Target, the flagellar biosynthesis protein FlgN from Bacillales: MSVSSIIESLEKLIKLHKSFNHLAIRKTALLKANDTEAITALLIQEQKHMKAISQTDKDREVAVADFLRANGKAGQPASIHGVTELTGTVETEKLNQLKAELMEEVANLKERNTLNQQLIYQSLQFINVSLDMFRPRNQNLNYGNSVKKPAKSGITMFDSKA

Starting binder, an 80-residue minibinder: FPGKLREYLRRIREMEEELDRLAEEVERTGSEEARRAYDELYDEWVRVVREYLGELKEFVLEADDTLNEGFNKKIFKRKY

Predicted starting complex, target first:
Amino acid sequence: MSVSSIIESLEKLIKLHKSFNHLAIRKTALLKANDTEAITALLIQEQKHMKAISQTDKDREVAVADFLRANGKAGQPASIHGVTELTGTVETEKLNQLKAELMEEVANLKERNTLNQQLIYQSLQFINVSLDMFRPRNQNLNYGNSVKKPAKSGITMFDSKA
Amino acid sequence: FPGKLREYLRRIREMEEELDRLAEEVERTGSEEARRAYDELYDEWVRVVREYLGELKEFVLEADDTLNEGFNKKIFKRKY
Repeated sequence: MSVSSIIESLEKLIKLHKSFNHLAIRKTALLKANDTEAITALLIQEQKHMKAISQTDKDREVAVADFLRANGKAGQPASIHGVTELTGTVETEKLNQLKAELMEEVANLKERNTLNQQLIYQSLQFINVSLDMFRPRNQNLNYGNSVKKPAKSGITMFDSKA
Repeated sequence: FPGKLREYLRRIREMEEELDRLAEEVERTGSEEARRAYDELYDEWVRVVREYLGELKEFVLEADDTLNEGFNKKIFKRKY
């Protein structure tokens, strides 16, 4: 119910978002490498991080609500600003520092996610172009000499996006 | 992990190897039977490649959709 519970939840959120940023950077490399097996495993880790972040944020909201109630402010929205109106200088500076650090990690994650979405979009464009090129149609053999050779490299997820 | 995608790639490679053998036979002998076999296998190869690309497309769309839903609901809309 104390300020320390709020600080602990913010510190955990920062740690989770830093870990998620590392996953997002790995995702960029895996998308470029067309490693569908590693991407599948990474998506599971992303879902675990989102669940942990959601729970930890609920814990933060509860800790804030409990603090506000204990200080005669029950029913106010659970904001860090509302908490800092009731704390001393040292605690206010710590809370504002943690909020700023968390928002920086969220901004980094948003930037990396945008890059990853662009890579995925490029993969989809390549797939659609490839589907247009491989239409089901009987190709005549060249009546004068050689047969048409098929594409040799297997098409993989992201193989030609680099 | 998507074993289905790996099986598609195995099938595609096997078909490509046989297409190469048939192409060599047609070029060497002019065999009408080999030419017909090549045409039939080529059509099948195209169909299987398109099936693979379709499955790959669904995998990529699912991967993107899961992440975007989580980000929009849980991270980017949060107020502190």

The site is a long stretch of the target's helices, running from K99 and V106 past I120, L124 and I127 to the loop at F134, and flanked by F20, L43 and D57. The binder has two helices and a short tail, and its second helix makes most of the contacts. Every structure and binding effect here comes from computation, and none is measured. Each step makes its swaps on the template, the best design so far.

## Step 1: positions 60 and 64

The way I see it, V to S at position 60 with D to E at position 64 is a predicted loss for binding. V60 sits against target I120 and L124, and D64 also meets I120. The variant docks differently, with S60 hydrogen-bonding to target K27 and both new residues to N113. Losing valine's hydrophobic contact may unseat the helix, though neither swap is tested alone.

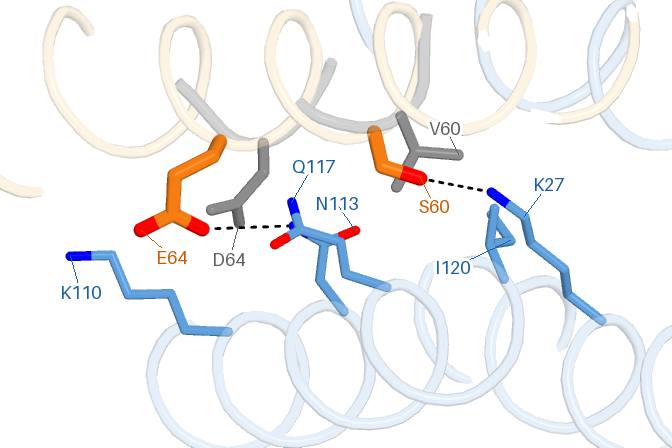
V60S and D64E near target K27, N113 and I120, with the old binder laid onto the new pose; old side chains are gray, new ones orange and target residues blue. Throughout, dashed lines are the polar contacts of just the one model drawn; the description keeps to bonds found in a majority of the models.

## Step 2: positions 6 and 78

Introducing R to N at position 6 and R to H at position 78 lowers the predicted affinity. R6, in the first helix, trades its salt bridge with target E37 for a hydrogen bond. In the tail, R78 pairs with target D57, whereas the shorter, mostly neutral histidine finds no lasting partner. The lost charge pairing is a plausible cause.

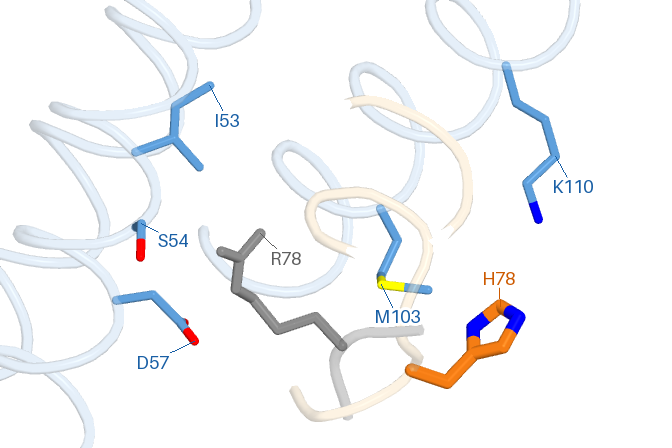
R78H with target I53, S54 and D57.

## Step 3: positions 75 and 79

Scoring I to F at position 75 with K to I at position 79 suggests far poorer binding. I75, late in the second helix, nestles among target F20, V106 and L109, while K79 only grazes target R60. The variant cannot be placed reliably, so I can only guess that phenylalanine overfills the pocket.

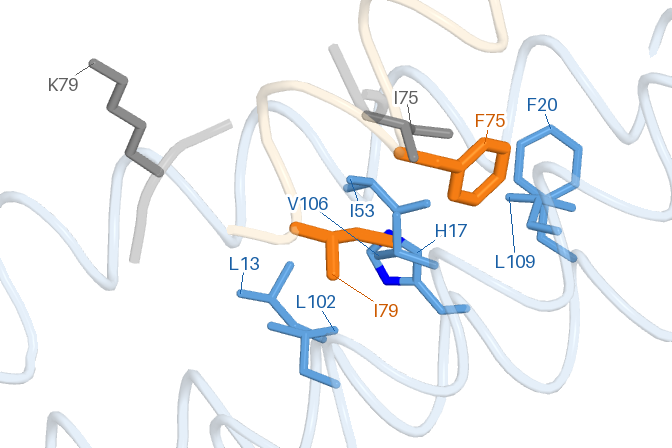
I75F and K79I laid onto the earlier pose, near target F20, V106 and L109.

## Step 4: positions 39 and 57

The change of D to P at position 39 and K to I at position 57 seems to hurt predicted binding badly. No dependable model of the complex emerges. D39 has no stable target contact, but proline there could break the second helix. K57 lies along target I127 and hydrogen-bonds to N128, a bond isoleucine's side chain cannot make.

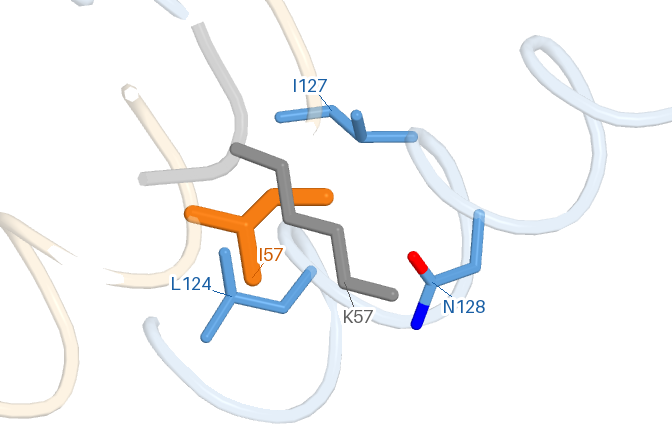
K57I with target L124, I127 and N128.

## Step 5: positions 6 and 9

It seems that the variant with R to K at position 6 and L to N at position 9 is predicted to bind about as strongly as the template. K6 only brushes target E37, and N9, replacing an unengaged leucine, skims target I155. The salt bridge at position 6 therefore looks dispensable. The template stays.

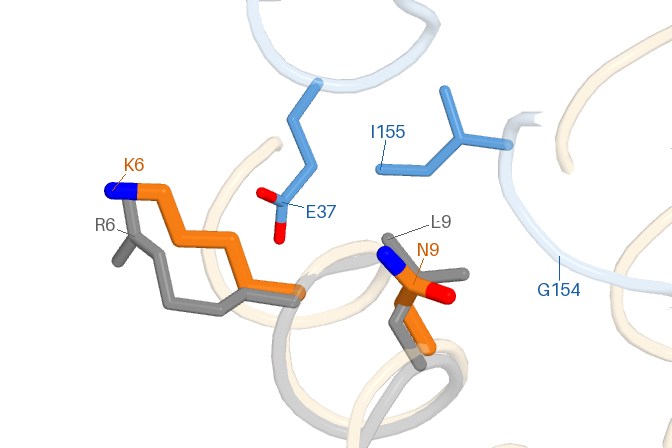
L9N and R6K near target E37 and I155, with the old binder laid onto the new pose.

## Step 6: positions 43 and 45

Predicted affinity following D to N at position 43 and W to Y at position 45 turns out essentially unchanged. Either residue at 43 lies at the fringe of target R137. Y45 retains tryptophan's contacts with target F134 and P150 but loses A151, so a smaller aromatic ring apparently suffices. Neither swap is kept.

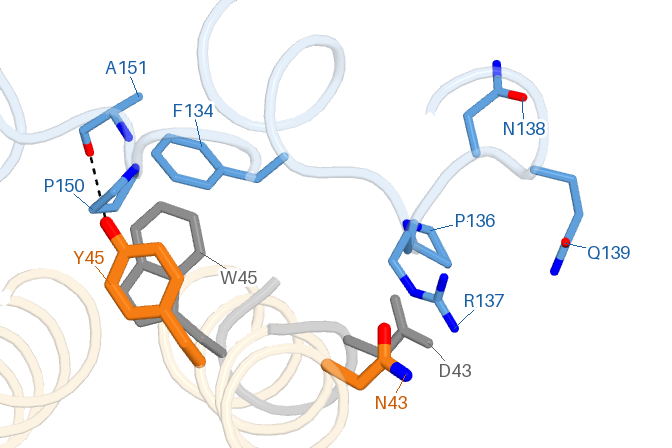
W45Y and D43N with target F134, R137, P150 and A151.

## Step 7: positions 16 and 53

The way I see it, E to K at position 16 with L to I at position 53 is a non-event for predicted binding. The pose shifts. Position 16, previously marginal, now meets target F134, R135 and P136, but brings a positive charge near R137. I53, still hydrophobic, keeps target I127 and exchanges S130 and L131 for V129 and F158. Gains and losses may cancel, and the template stands.

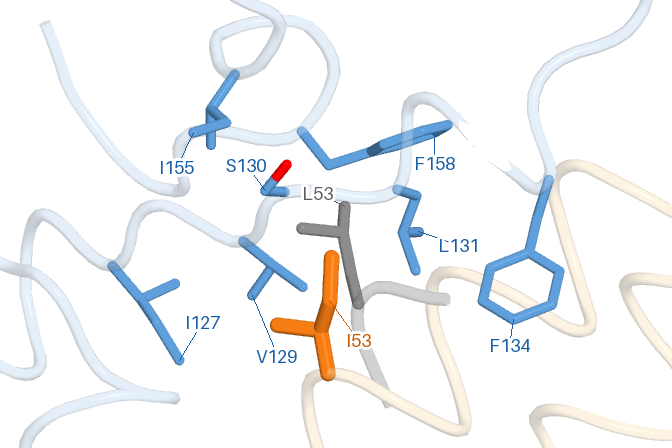
L53I with target I127, V129, L131 and F158.

## Step 8: positions 53 and 68

Introducing L to D at position 53 and N to F at position 68 lowers the modelled affinity. The binder shifts, and of leucine's target partners I127, S130 and L131, aspartate holds only L131. F68 rests against target N113 and Q117 but forfeits asparagine's hydrogen bond to Q117. A charge on a hydrophobic patch and a lost polar bond could both contribute.

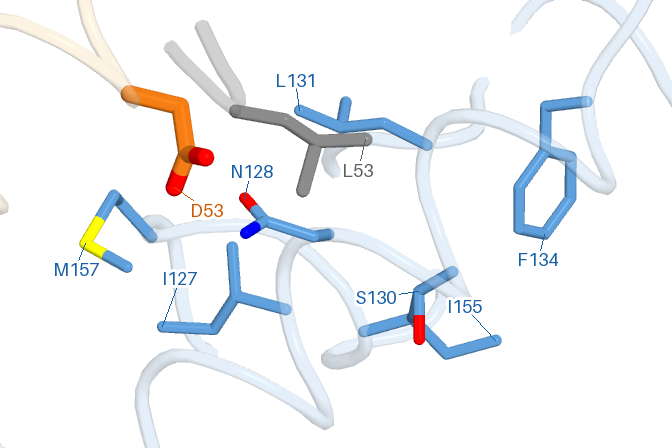
L53D with target I127, S130 and L131.

## Step 9: positions 6 and 75

Scoring R to V at position 6 with I to V at position 75 suggests poorer binding. V6 lets go of target E37. V75, a carbon shorter than isoleucine, loses target F20 and L109 and hardly reaches H17 and V106. Since weakening the E37 contact is tolerated in step 5, I suspect the underfilled pocket.

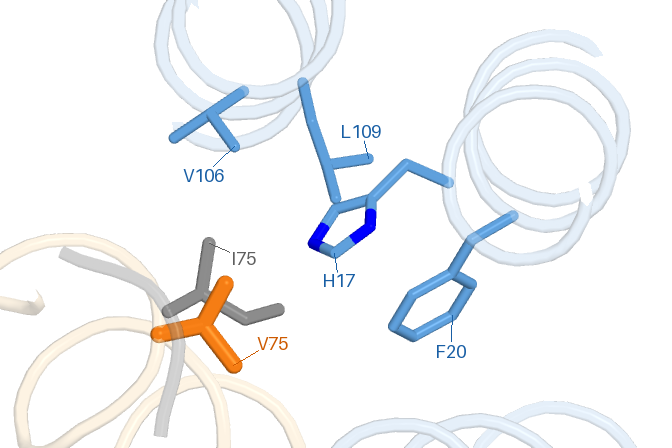
I75V with target H17, F20, V106 and L109.

## Step 10: positions 59 and 60

The change of F to S at position 59 and V to M at position 60 seems to do little to predicted binding. S59 gives up phenylalanine's contact with target T36. M60 keeps target L124 and reaches I39 instead of I120, consistent with this position suiting a hydrophobic side chain. The template is unchanged.

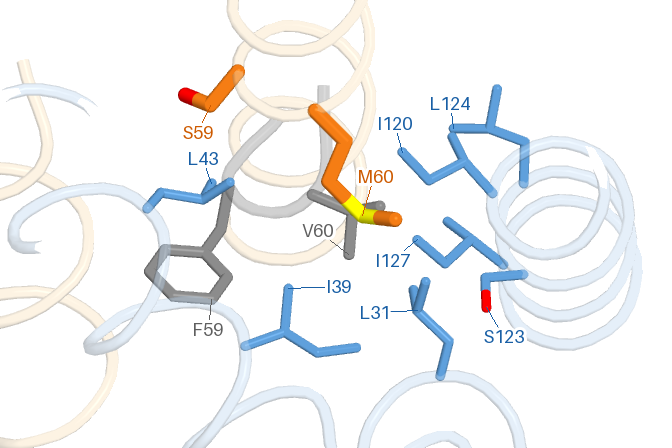
V60M and F59S with target I39, L43, I120 and L124.

## Step 11: positions 60 and 64

It seems that the variant with V to P at position 60 and D to E at position 64 is predicted to bind far less strongly than the template. Its placement is too uncertain to read contacts from. Proline lacks the backbone NH a helix needs and probably distorts the stretch facing target I120 and L124.

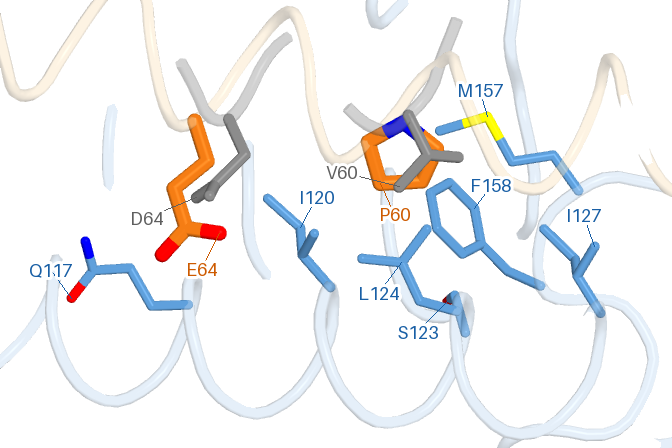
V60P and D64E laid onto the earlier pose, near target Q117, I120 and L124.

## Step 12: positions 1 and 80

Computed affinity following F to M at position 1 and Y to F at position 80 turns out about the same. M1 drops phenylalanine's contact with target E37. F80 still lies against target R60, K99 and L102, though the backbone hydrogen bond to K99 goes. The ring seems to matter more than its hydroxyl. These swaps are set aside.

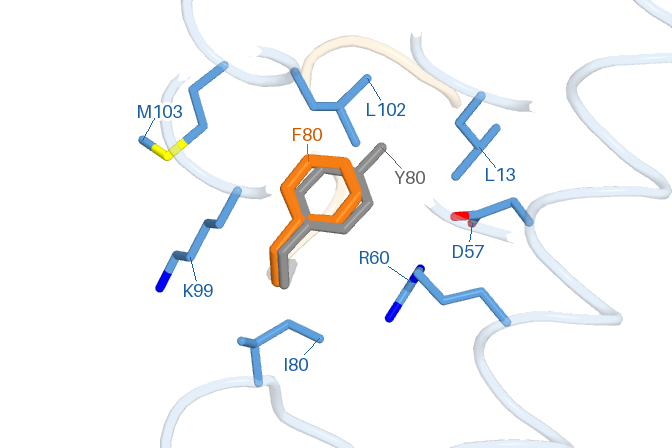
Y80F with target R60, K99 and L102.

## Step 13: positions 20 and 76

The way I see it, D to G at position 20 with F to I at position 76 is a loss for predicted binding. Position 20 is peripheral before and after, near target P150, but glycine may loosen the first helix. I76 keeps phenylalanine's contact with target K110 and loses V106. The contacts do not settle which swap is responsible.

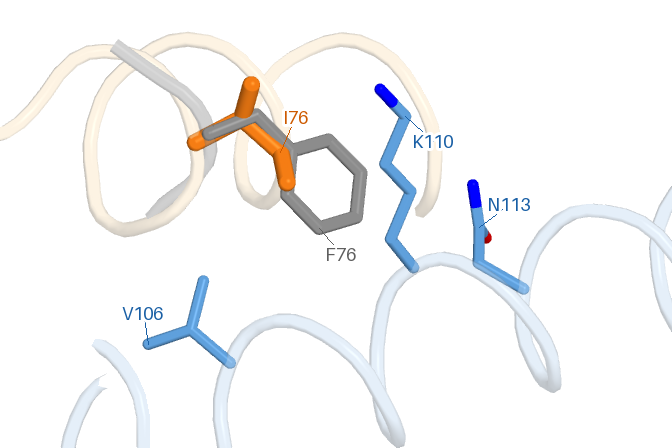
F76I with target V106, K110 and N113.

## Step 14: positions 63 and 76

Introducing A to L at position 63 and F to A at position 76 raises the predicted affinity. Alanine at 63 touches only target L43, while leucine also reaches I39, plausibly filling spare hydrophobic space. A76 leaves target V106 and K110 altogether, so a large side chain there appears unnecessary. Elsewhere, binder D39 gains a salt bridge with target R137. Both swaps enter the template.

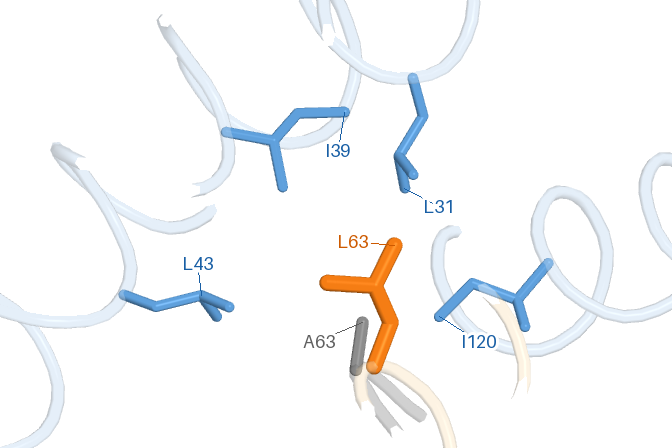
A63L with target L31, I39, L43 and I120.

## Step 15: positions 16 and 50

Scoring E to W at position 16 with R to Y at position 50 suggests unchanged binding. W16 settles against target P150, where glutamate only skirts K152 and I155. Y50 keeps target L131 and F134 and adds R135 and P136, but loses arginine's hydrogen bonds to the target backbone. The exchange looks even, and the step 14 template stays.

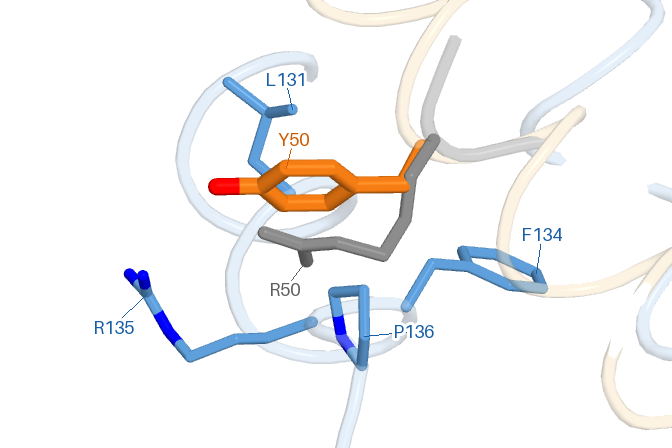
R50Y with target L131, F134, R135 and P136.

## Step 16: positions 64 and 66

The change of D to E at position 64 and T to E at position 66 seems to help predicted binding. The old residues scarcely reach target I120 and L43, respectively. The longer glutamates find hydrogen bonds, E64 to target Q117 and E66 to Q47. Both are carried forward. With E64 accommodated here, the losses in steps 1 and 11 more likely trace to position 60.

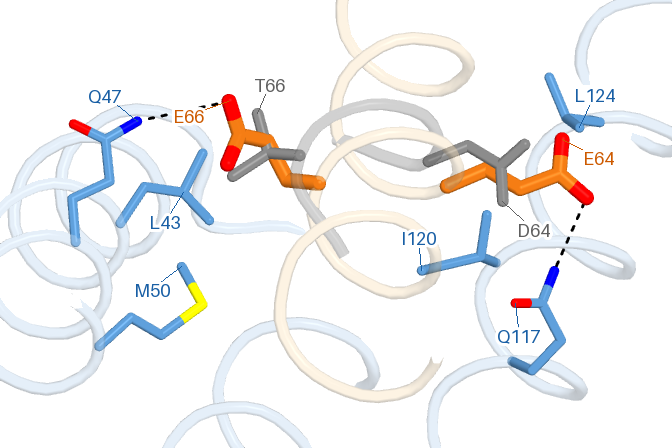
D64E and T66E with target L43, Q47, Q117 and I120.

## Step 17: positions 45 and 66

It seems that the variant with W to F at position 45 and E to Q at position 66 is predicted to bind about as strongly as the template. F45 holds target F134 and P150 but loses I155. Q66 preserves the hydrogen bond to target Q47 and adds bonds to E46 and the L43 backbone. Position 66 apparently needs no charge. Neither swap is adopted.

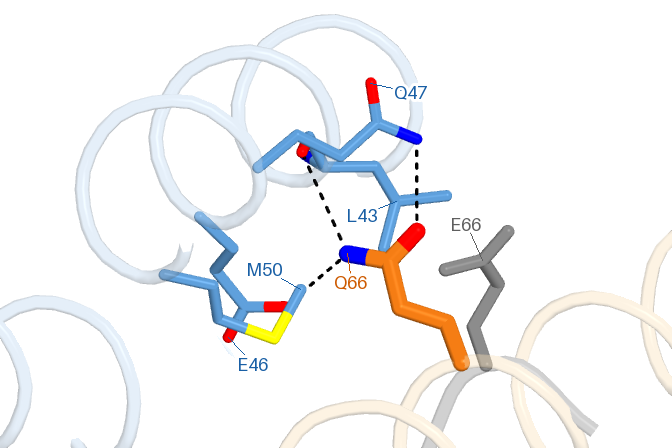
E66Q with target L43, E46 and Q47.

## Step 18: positions 39 and 71

Modelled affinity following D to Q at position 39 and F to I at position 71 turns out higher. Q39 leans on target L141, where aspartate just grazes N142. F71 lies against target L109, K110 and N113, whereas I71 faces the nonpolar F20 and M50. Binder N72 also gains a hydrogen bond to target N113. The smaller side chain may seat the helix better, though the credit is shared. Both swaps are kept.

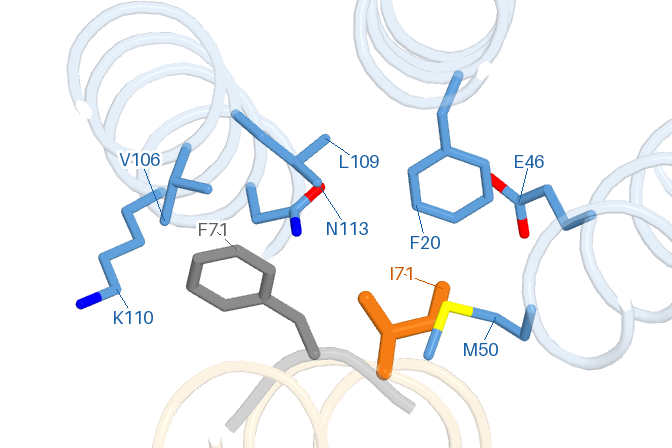
F71I with target F20, M50, L109 and N113.

## The resulting design

The best design overall combines the swaps of steps 14, 16 and 18: FPGKLREYLRRIREMEEELDRLAEEVERTGSEEARRAYQELYDEWVRVVREYLGELKEFVLELEDELNEGINKKIAKRKY

It is predicted to bind far better than the starting binder, with a confidently modelled interface.

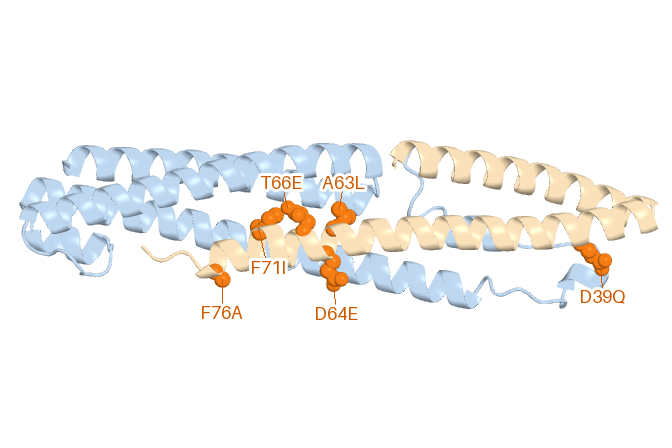
The whole final complex, with the target pale blue, the binder pale orange and the side chains that differ from the start as orange spheres.

## What this target wants

The predictions favor an unbroken second helix with a hydrophobic face. That means an aromatic at binder position 45 against target F134, leucine or isoleucine at 53 near L131 and I127, valine or methionine at 60 against L124, and leucine at 63 against I39 and L43. They also favor isoleucine at 71, facing target F20 and M50, and at 75, beside L109. Position 76 can be small.

Along the edges, they favor polar side chains with enough reach: binder K57 to target N128, E64 and N68 near Q117, glutamate or glutamine at 66 near Q47, and R78 paired with D57. An aromatic at 80 suits target R60 and L102.

Because swaps come in pairs, individual effects remain inferences. With that caution, the predictions argue against proline or glycine within the helices, aspartate at 53, serine at 60, resizing I75, and giving up the positive charge at 78.